# Shaping a nanobody against a polyketide cyclase

The target is a polyketide cyclase from Flavobacteriaceae, or possibly one domain of it. The site combines largely hydrophobic loops with helices bearing several lysines.

Target sequence: MKINKTLKVNATASKVWEVLYTNYGDACDWASTVNESKIRNVDNSPYEGRTCSTSFGDVSEIIDHVDEEKMELQYHLDDTPFIMKAATAKWRVKSTSVNTSEVTMNLDATLATIPGILMGWMIKPKMRKDIHQTIDDLKYYIETGKQSEAKIKSDTKYIKKKGNKAA

Starting nanobody: QVQLVESGGGLVQPGGSLRLSCAASRSIDDFWLVGWYRQAPGKERESVASHILDDLIYYADSVKGRFTISRDNAKNTVYLQMNSLKPEDTAVYYCTTMGNNEPDGSWGQGTQVTVSS

Predicted structure:
Amino acid sequence: MKINKTLKVNATASKVWEVLYTNYGDACDWASTVNESKIRNVDNSPYEGRTCSTSFGDVSEIIDHVDEEKMELQYHLDDTPFIMKAATAKWRVKSTSVNTSEVTMNLDATLATIPGILMGWMIKPKMRKDIHQTIDDLKYYIETGKQSEAKIKSDTKYIKKKGNKAA
Amino acid sequence: QVQLVESGGGLVQPGGSLRLSCAASRSIDDFWLVGWYRQAPGKERESVASHILDDLIYYADSVKGRFTISRDNAKNTVYLQMNSLKPEDTAVYYCTTMGNNEPDGSWGQGTQVTVSS
């Protein structure tokens, strides 16, 4: 499964980069697919990671590369088996004017196989929709200072789910 | 590793109902798939109903409208309500989960459902 999305953000590239990279552990503040997140240390790496509770399961997102001058960020998923058996995400931010930016996100993911169920028929369209929504959530959060409707709904559902767990 | 224990199988007449339960040894929220498969004698195992990710529910065409999957996260339990049972529903029913550290999934021992006069 591959996703490539470019969108215009009515904010400085520096502000976009702050949300994506400087505050890497705070993805749960804006991304509808991420309900909890925090920074984690990564042994034998110059880069940090983050632990995330996501719509697709719990995962670690381990930074592979950062270029702060070019505003490029790449990370991969860890803690398999996850429904995304393997995935690499890349973000790039470009300034387009004094107060506007262009953000590109590329995802290359391999999904797990489920015996006797057609994964591609049902699951891929949902995952594409949810990932596209999370990319749009970034724009909404940066431009308005508020969480999107999709983000609020996702967190509300998550909190209800946690409240139903046995102690 | 998760332990799964199915219960609620038995003998029932056509048109009857049964409710299967699957008790998990840990939180079913840890799994991106929790569901029910069945295997009839001489046939391959088939998917019956599954919760997938947050909000996808799959039903096999042969059970749509008759079977309902549900879950109680507080009890770490998944249910299969089976109504309007037919002789074709006779099988061993298995609970399964798929998630972290379980690449091939975890399976219960199975519970027999027999639909006969």

Every structure here is computed, and every verdict on binding is drawn from those structures without any measurement. Numbering runs sequentially along each chain and follows no antibody scheme. Residues belong to the binder unless marked as the target's, and CDR1 to CDR3 are its variable loops. Each variant is built on and compared with the current lead, the best design so far, and its swaps are kept only if it takes over.

## CDR2 and the helix around target Lys126

Problem: What does p.Leu56Asn do in CDR2?

Solution: It is predicted to weaken binding greatly. Leu56 rests against target Met122, Ile123 and Lys126, whereas the variant cannot be placed reliably. A polar amide probably suits this greasy surface poorly.

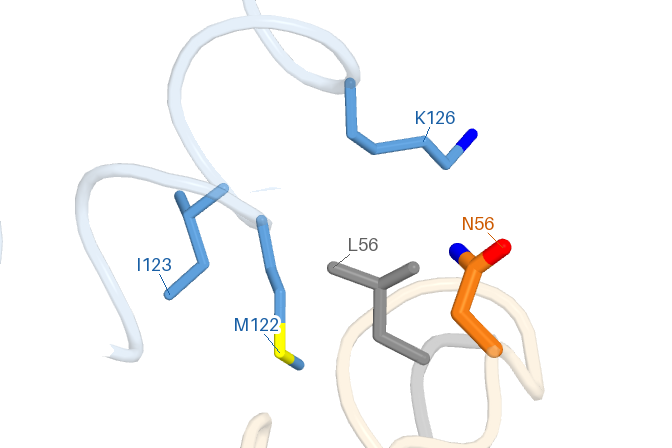
The p.Leu56Asn swap, old side chain gray and new orange, with target Met122, Ile123 and Lys126 in blue. Dashes in these pictures mark polar contacts in a single prediction; only those that persist from model to model count as bonds in the text.

Problem: How do p.Leu53Gln and p.Asp54Asn fare together?

Solution: The variant badly underperforms in silico and finds no dependable pose. In the current lead, Leu53 contacts target Phe56, Ile83 and Lys126, while Asp54 only grazes target Lys157. Lost hydrophobic packing is a plausible cause, though the swaps are not separated.

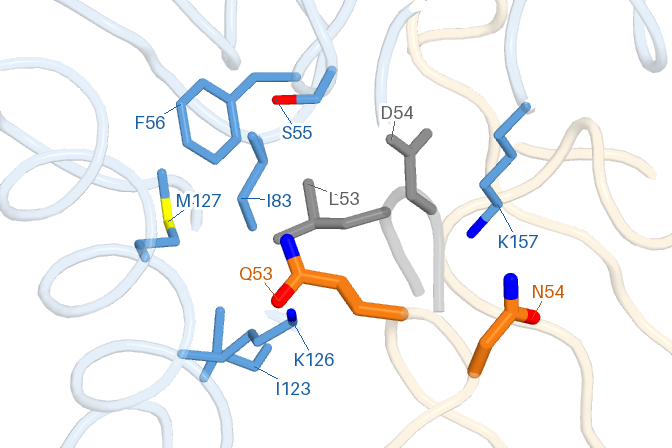
The p.Leu53Gln and p.Asp54Asn swaps near target Phe56, Ile83, Lys126 and Lys157.

## CDR3 and the loops around target Gly57 and Phe82

Problem: What follows from p.Asn100Thr in CDR3?

Solution: The result is a poorer predicted binder. Asn100 hydrogen-bonds to the target backbone at Asp58 and Pro81. In a shifted pose, Thr100 meets target Gly57 and pairs its backbone with that of target Phe82. New contacts form elsewhere, but Leu33 leaves target Ile114 and Leu53 leaves target Phe56, which may outweigh them.

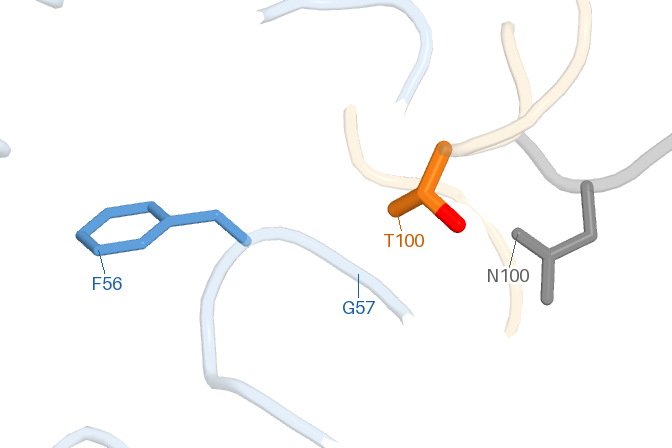
The p.Asn100Thr swap by target Phe56 and Gly57, with the old binder laid onto the new pose.

Problem: And p.Asn100Tyr, at the same position?

Solution: This swap is predicted to strengthen binding, and the variant becomes the current lead. The pose again shifts to give a backbone bond with target Phe82, but the ring lies against both Phe56 and Gly57 of the target. That broader packing may be what threonine lacks. Elsewhere, Trp32 gains target Ile123, while Tyr37 loses its hydrogen bond to target Pro115.

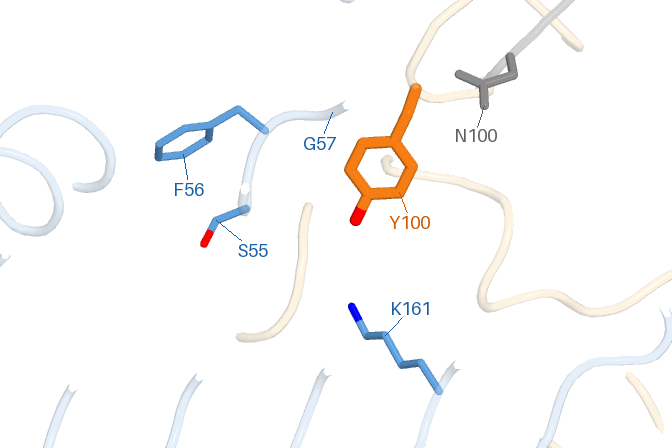
The p.Asn100Tyr swap by target Ser55, Phe56 and Gly57, with the old binder laid onto the new pose.

## The CDRs across the hydrophobic patch and its rim

Problem: What comes of combining p.Ser27Asn, p.Asp29Tyr, p.Trp32Phe and p.Asn101Lys?

Solution: The variant outperforms in silico, and all four swaps carry forward. In CDR1, Phe32 keeps tryptophan's target partners, Phe82, Ile83, Ile114 and Ile123. Tyr29 stays on target Lys161, which Asn27 brushes. Position 101 moves its hydrogen bond from the target backbone at Asp58 to Asp79. No single swap can claim the gain.

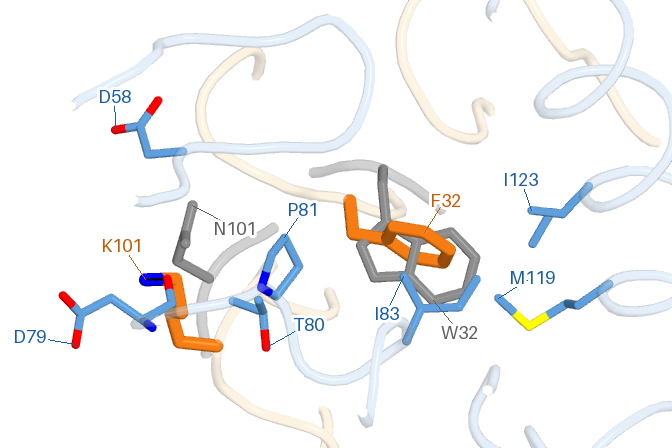
The p.Asn101Lys and p.Trp32Phe swaps with target Asp58, Asp79, Ile83 and Ile123.

Problem: How does the model judge p.Phe32Leu, p.Asp54Ile, p.Tyr58Lys and p.Lys101Arg?

Solution: It finds this variant far less likely to bind. Leu32 loses target Ile83 and Ile114, and Lys58 loses target Leu118. Ile54 cannot form the salt bridges that Asp54 now makes with target Lys126 and Lys157. Extra hydrogen bonds from Arg101 to the target backbone apparently cannot compensate.

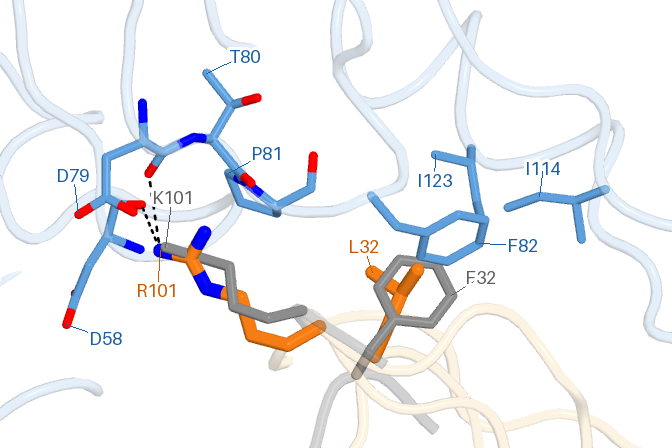
The p.Lys101Arg and p.Phe32Leu swaps with target Asp79, Thr80, Phe82 and Ile123.

Problem: What if p.Asn27Ser, p.Tyr29Asp and p.Lys101Asn restore starting residues, alongside p.Glu102Ser?

Solution: The set is predicted to be harmful. Asn101 returns to target Asp58, giving up the target stretch from Asp79 to Pro81, and Ser27 has no lasting partner. Contacts at 29 and 102 hardly change, so position 101 is a suspect, though an unproven one.

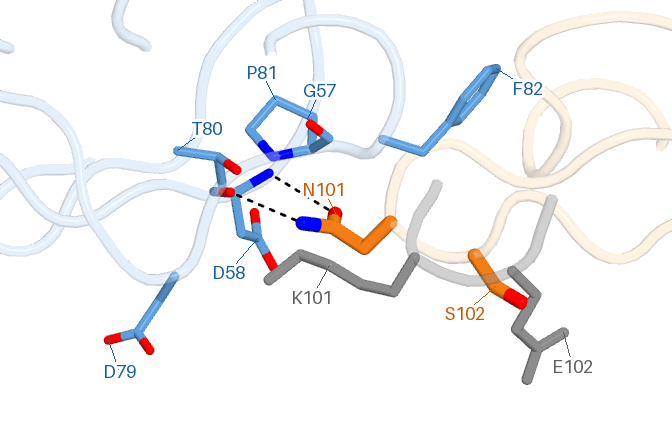
The p.Lys101Asn and p.Glu102Ser swaps with target Asp58, Asp79, Pro81 and Phe82.

Problem: What is the effect of p.Tyr29Lys, p.Ile52Pro, p.Tyr100Gly and p.Lys101His?

Solution: They give a much poorer predicted binder, with no trustworthy placement. Glycine removes the ring lying on target Phe56, Gly57 and Pro81. Proline may distort CDR2 beside target Ile123, and Lys29 may repel target Lys161. Any of the swaps could contribute.

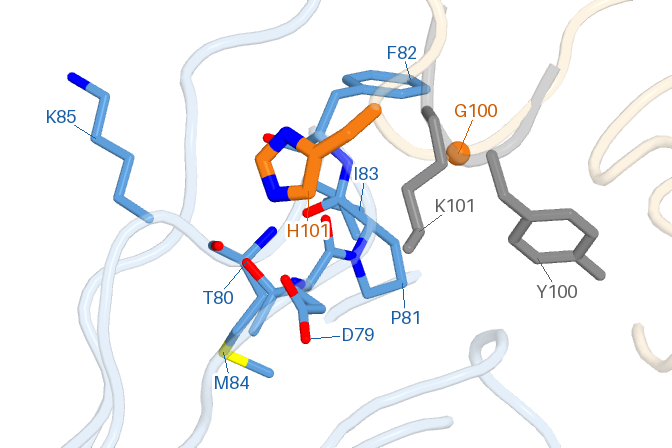
The p.Lys101His and p.Tyr100Gly swaps, laid onto the earlier design's pose, near target Asp79, Pro81 and Phe82.

Problem: Where do p.Phe32Ala, p.Leu33Gly, p.Ile57Phe and p.Pro103Leu leave the design?

Solution: It underperforms in silico. Ala32 and Gly33 no longer hold the hydrophobic patch, and Asp54 loses its salt bridges. Leu103 adds target Pro115, but Phe57 merely skims target Met122, as isoleucine does. Bulk added there seems not to replace the packing removed from CDR1.

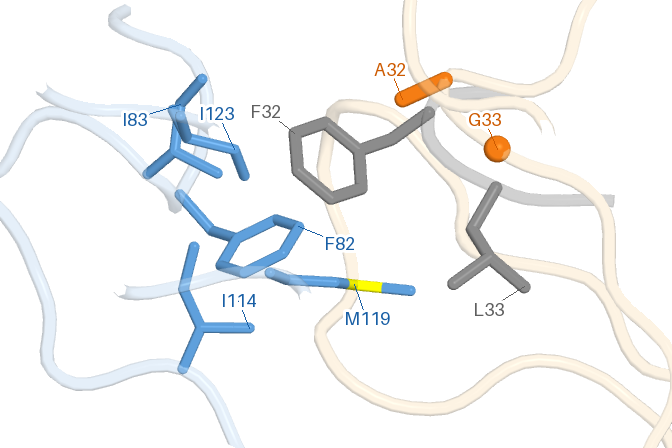
The p.Phe32Ala and p.Leu33Gly swaps with target Phe82, Ile83, Ile114, Met119 and Ile123.

## CDR3 around target Phe82 and Ile117

Problem: What happens with p.Tyr100Asn alone?

Solution: Predicted binding weakens sharply. The backbone bond to target Phe82 survives, but packing against target Phe56, Gly57 and Pro81 disappears, and Met98 slips off target Phe82. This argues that the tyrosine side chain itself matters, beyond the backbone pairing.

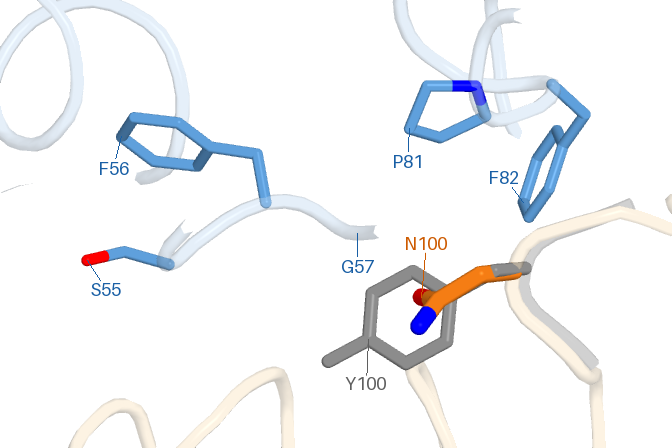
The p.Tyr100Asn swap with target Phe56, Gly57, Pro81 and Phe82.

Problem: How does the pair p.Lys101Val and p.Gly105Phe perform?

Solution: It is predicted to be helpful, and both swaps join the current lead. Val101 gives up lysine's hydrogen bond to target Asp79 and only grazes target Phe82. Phe105 reaches target Ile117, where glycine has no stable contact. The added hydrophobic packing may explain the gain, but neither swap is tested alone.

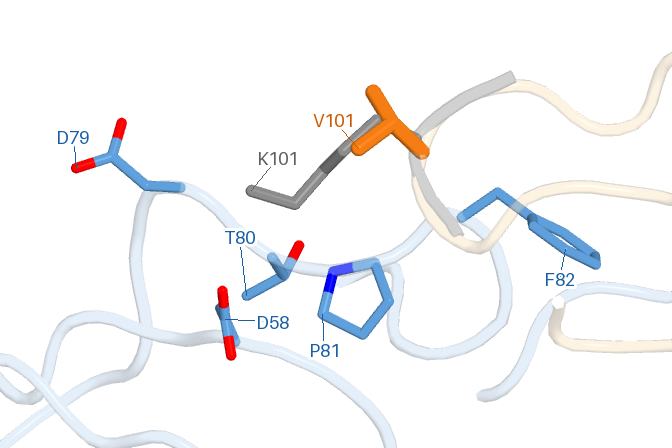
The p.Lys101Val swap with target Asp79, Thr80, Pro81 and Phe82.

Problem: What does p.Glu102Ser do by itself?

Solution: It is predicted to be harmless but no real gain, so Glu102 stays. Either residue makes only glancing contact with target Phe82, and Phe32 loses target Ile114 at no evident cost. The earlier variant containing this swap therefore probably suffers from its other changes.

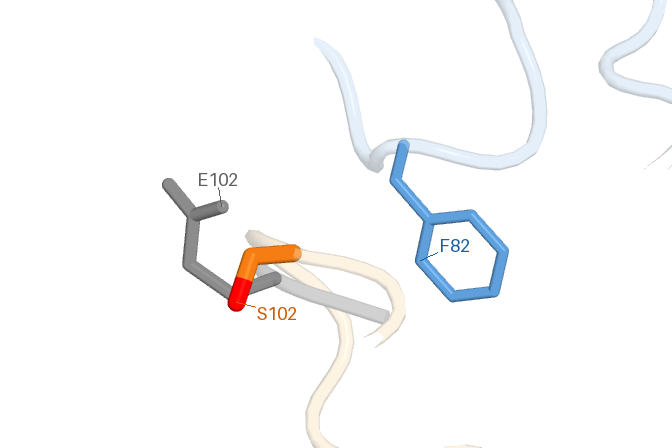
The p.Glu102Ser swap beside target Phe82.

## The target's lysines and the neighbouring loops

Problem: What results from p.Asp55Glu with p.Phe105Ile?

Solution: By the model, the variant is less likely to bind. Asp55 forms salt bridges with target Lys126 and Lys157, while the longer Glu55 keeps only the latter. Asp54 also trades target Lys126 for Lys161, and Ile105 falls away from target Ile117. Either chemically conservative swap could be responsible.

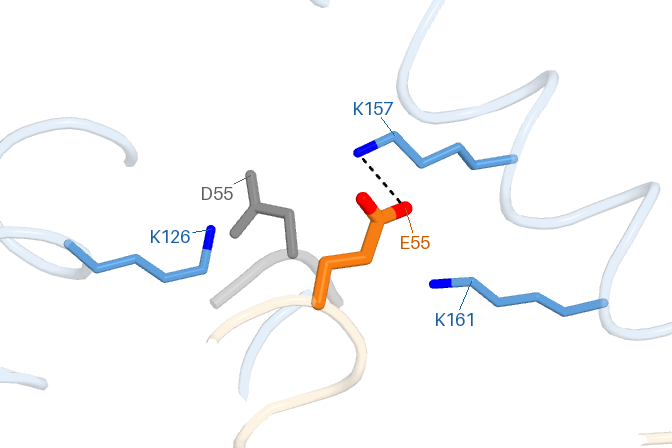
The p.Asp55Glu swap among target Lys126, Lys157 and Lys161.

Problem: How do p.Leu33Ile, p.Tyr58Thr, p.Tyr100Asp and p.Pro103Thr compare with the current lead?

Solution: Together they are predicted to be very harmful, and no convincing complex emerges. All the replaced residues make nonpolar contacts, including those with target Ile117, Met122, Phe56 and Phe82, respectively. Putting a charge in place of the Tyr100 ring is one likely cost.

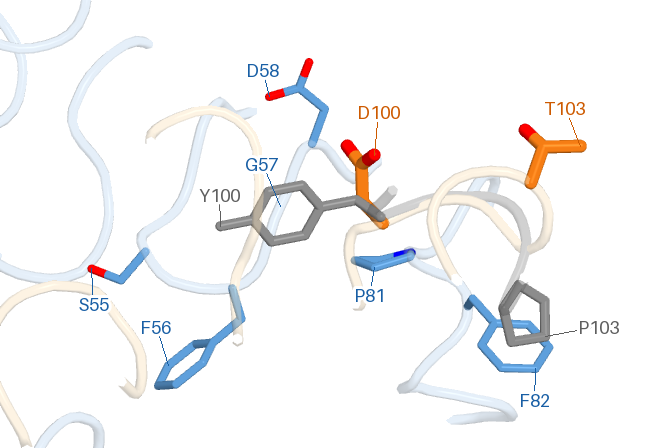
The p.Tyr100Asp and p.Pro103Thr swaps with target Phe56, Gly57, Pro81 and Phe82.

Problem: What does p.Leu53Ser change in CDR2?

Solution: It makes a far poorer predicted binder. Serine still touches target Phe56 and gains a hydrogen bond to the backbone of target Ser55, but it loses target Lys126, as does Asp54. Leucine's nonpolar bulk appears to seat this loop in a way the new bond cannot.

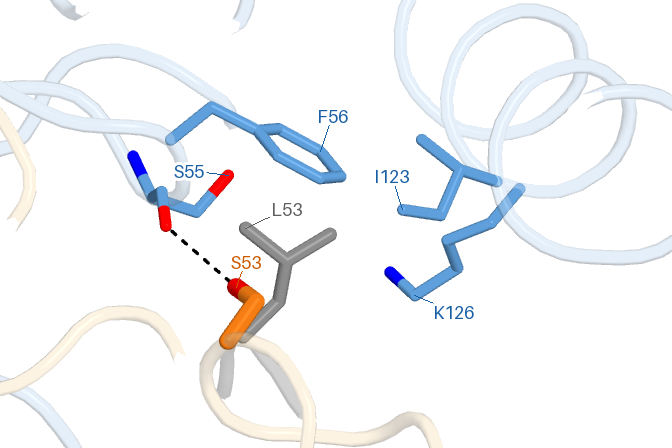
The p.Leu53Ser swap with target Ser55, Phe56, Ile123 and Lys126.

Problem: What about p.Asp30His, p.Phe32Trp, p.Ile57Arg and p.Tyr100Trp?

Solution: This variant underperforms severely in silico, and its position on the target is uncertain. Asp30 and Ile57 make little contact, and Trp32 fits in earlier leads. Suspicion thus falls on Trp100, perhaps too large for tyrosine's place, but the contacts cannot settle it.

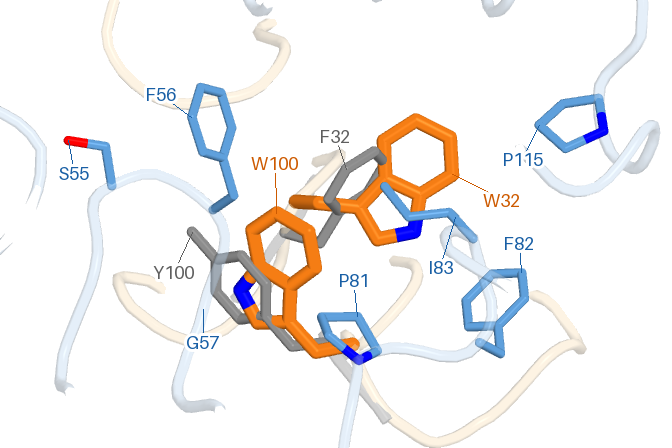
The p.Tyr100Trp and p.Phe32Trp swaps with target Phe56, Gly57, Phe82 and Ile83.

Problem: How do p.Ser50Leu and p.Asp54Glu affect the design?

Solution: They are predicted to weaken binding. Position 50 stays at the fringe of target Met119. Glu54 keeps the charge but turns from target Lys126 and Lys157 toward target Ser55 and Lys161, suggesting that side-chain length matters here.

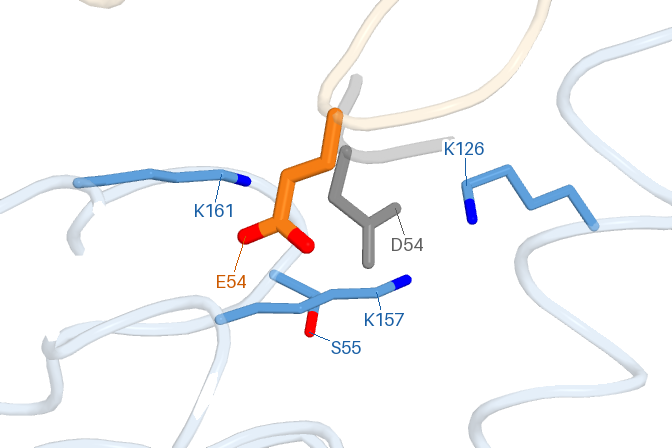
The p.Asp54Glu swap with target Ser55, Lys126, Lys157 and Lys161.

Problem: What is the verdict on p.Asp54Gly?

Solution: The model rates it less likely to bind. Glycine removes a like charge near target Asp130, but also the salt bridges to target Lys126 and Lys157. The attraction seems to outweigh the repulsion, and glycine may loosen the loop too.

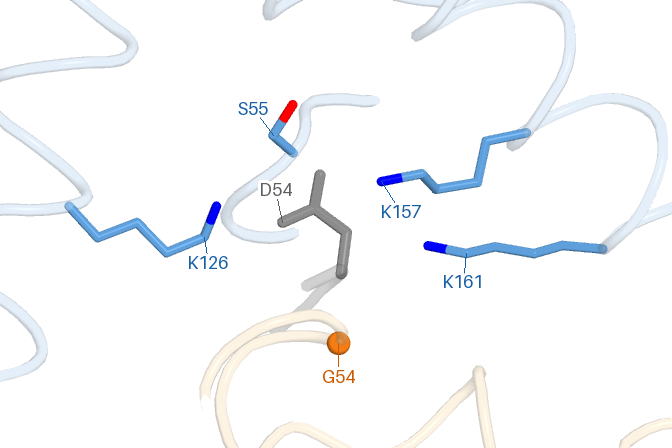
The p.Asp54Gly swap near target Lys126, Lys157 and Lys161.

## The whole interface

The best design carries p.Ser27Asn, p.Asp29Tyr, p.Trp32Phe, p.Asn100Tyr, p.Asn101Val and p.Gly105Phe. It is a far better predicted binder than the start, with moderate confidence in its modelled interface.

Final sequence: QVQLVESGGGLVQPGGSLRLSCAASRNIYDFFLVGWYRQAPGKERESVASHILDDLIYYADSVKGRFTISRDNAKNTVYLQMNSLKPEDTAVYYCTTMGYVEPDFSWGQGTQVTVSS

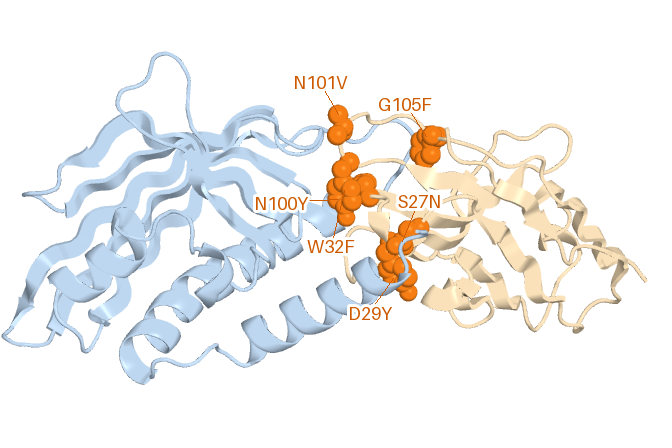
The final complex, target pale blue and binder pale orange, with side chains that differ from the start as orange spheres.

The predictions favor broad hydrophobic packing bordered by short acidic side chains. Single swaps give the firmest evidence: Tyr100 against target Phe56, Gly57 and Pro81, Leu53 and Leu56 around target Lys126, and Asp54 pairing with target Lys126 and Lys157.

Combined swaps suggest, less firmly, an aromatic ring at 32 for the patch around target Phe82 and Ile123, phenylalanine at 105 for target Ile117, and aspartate at 55. Position 102 tolerates serine, and 101 need not make a hydrogen bond.

The predictions argue against polar replacements for the CDR2 leucines, small residues at 100 and, more tentatively, trimming CDR1 side chains or lengthening the CDR2 aspartates. At this site, they favor keeping nonpolar packing over trading it for an extra hydrogen bond.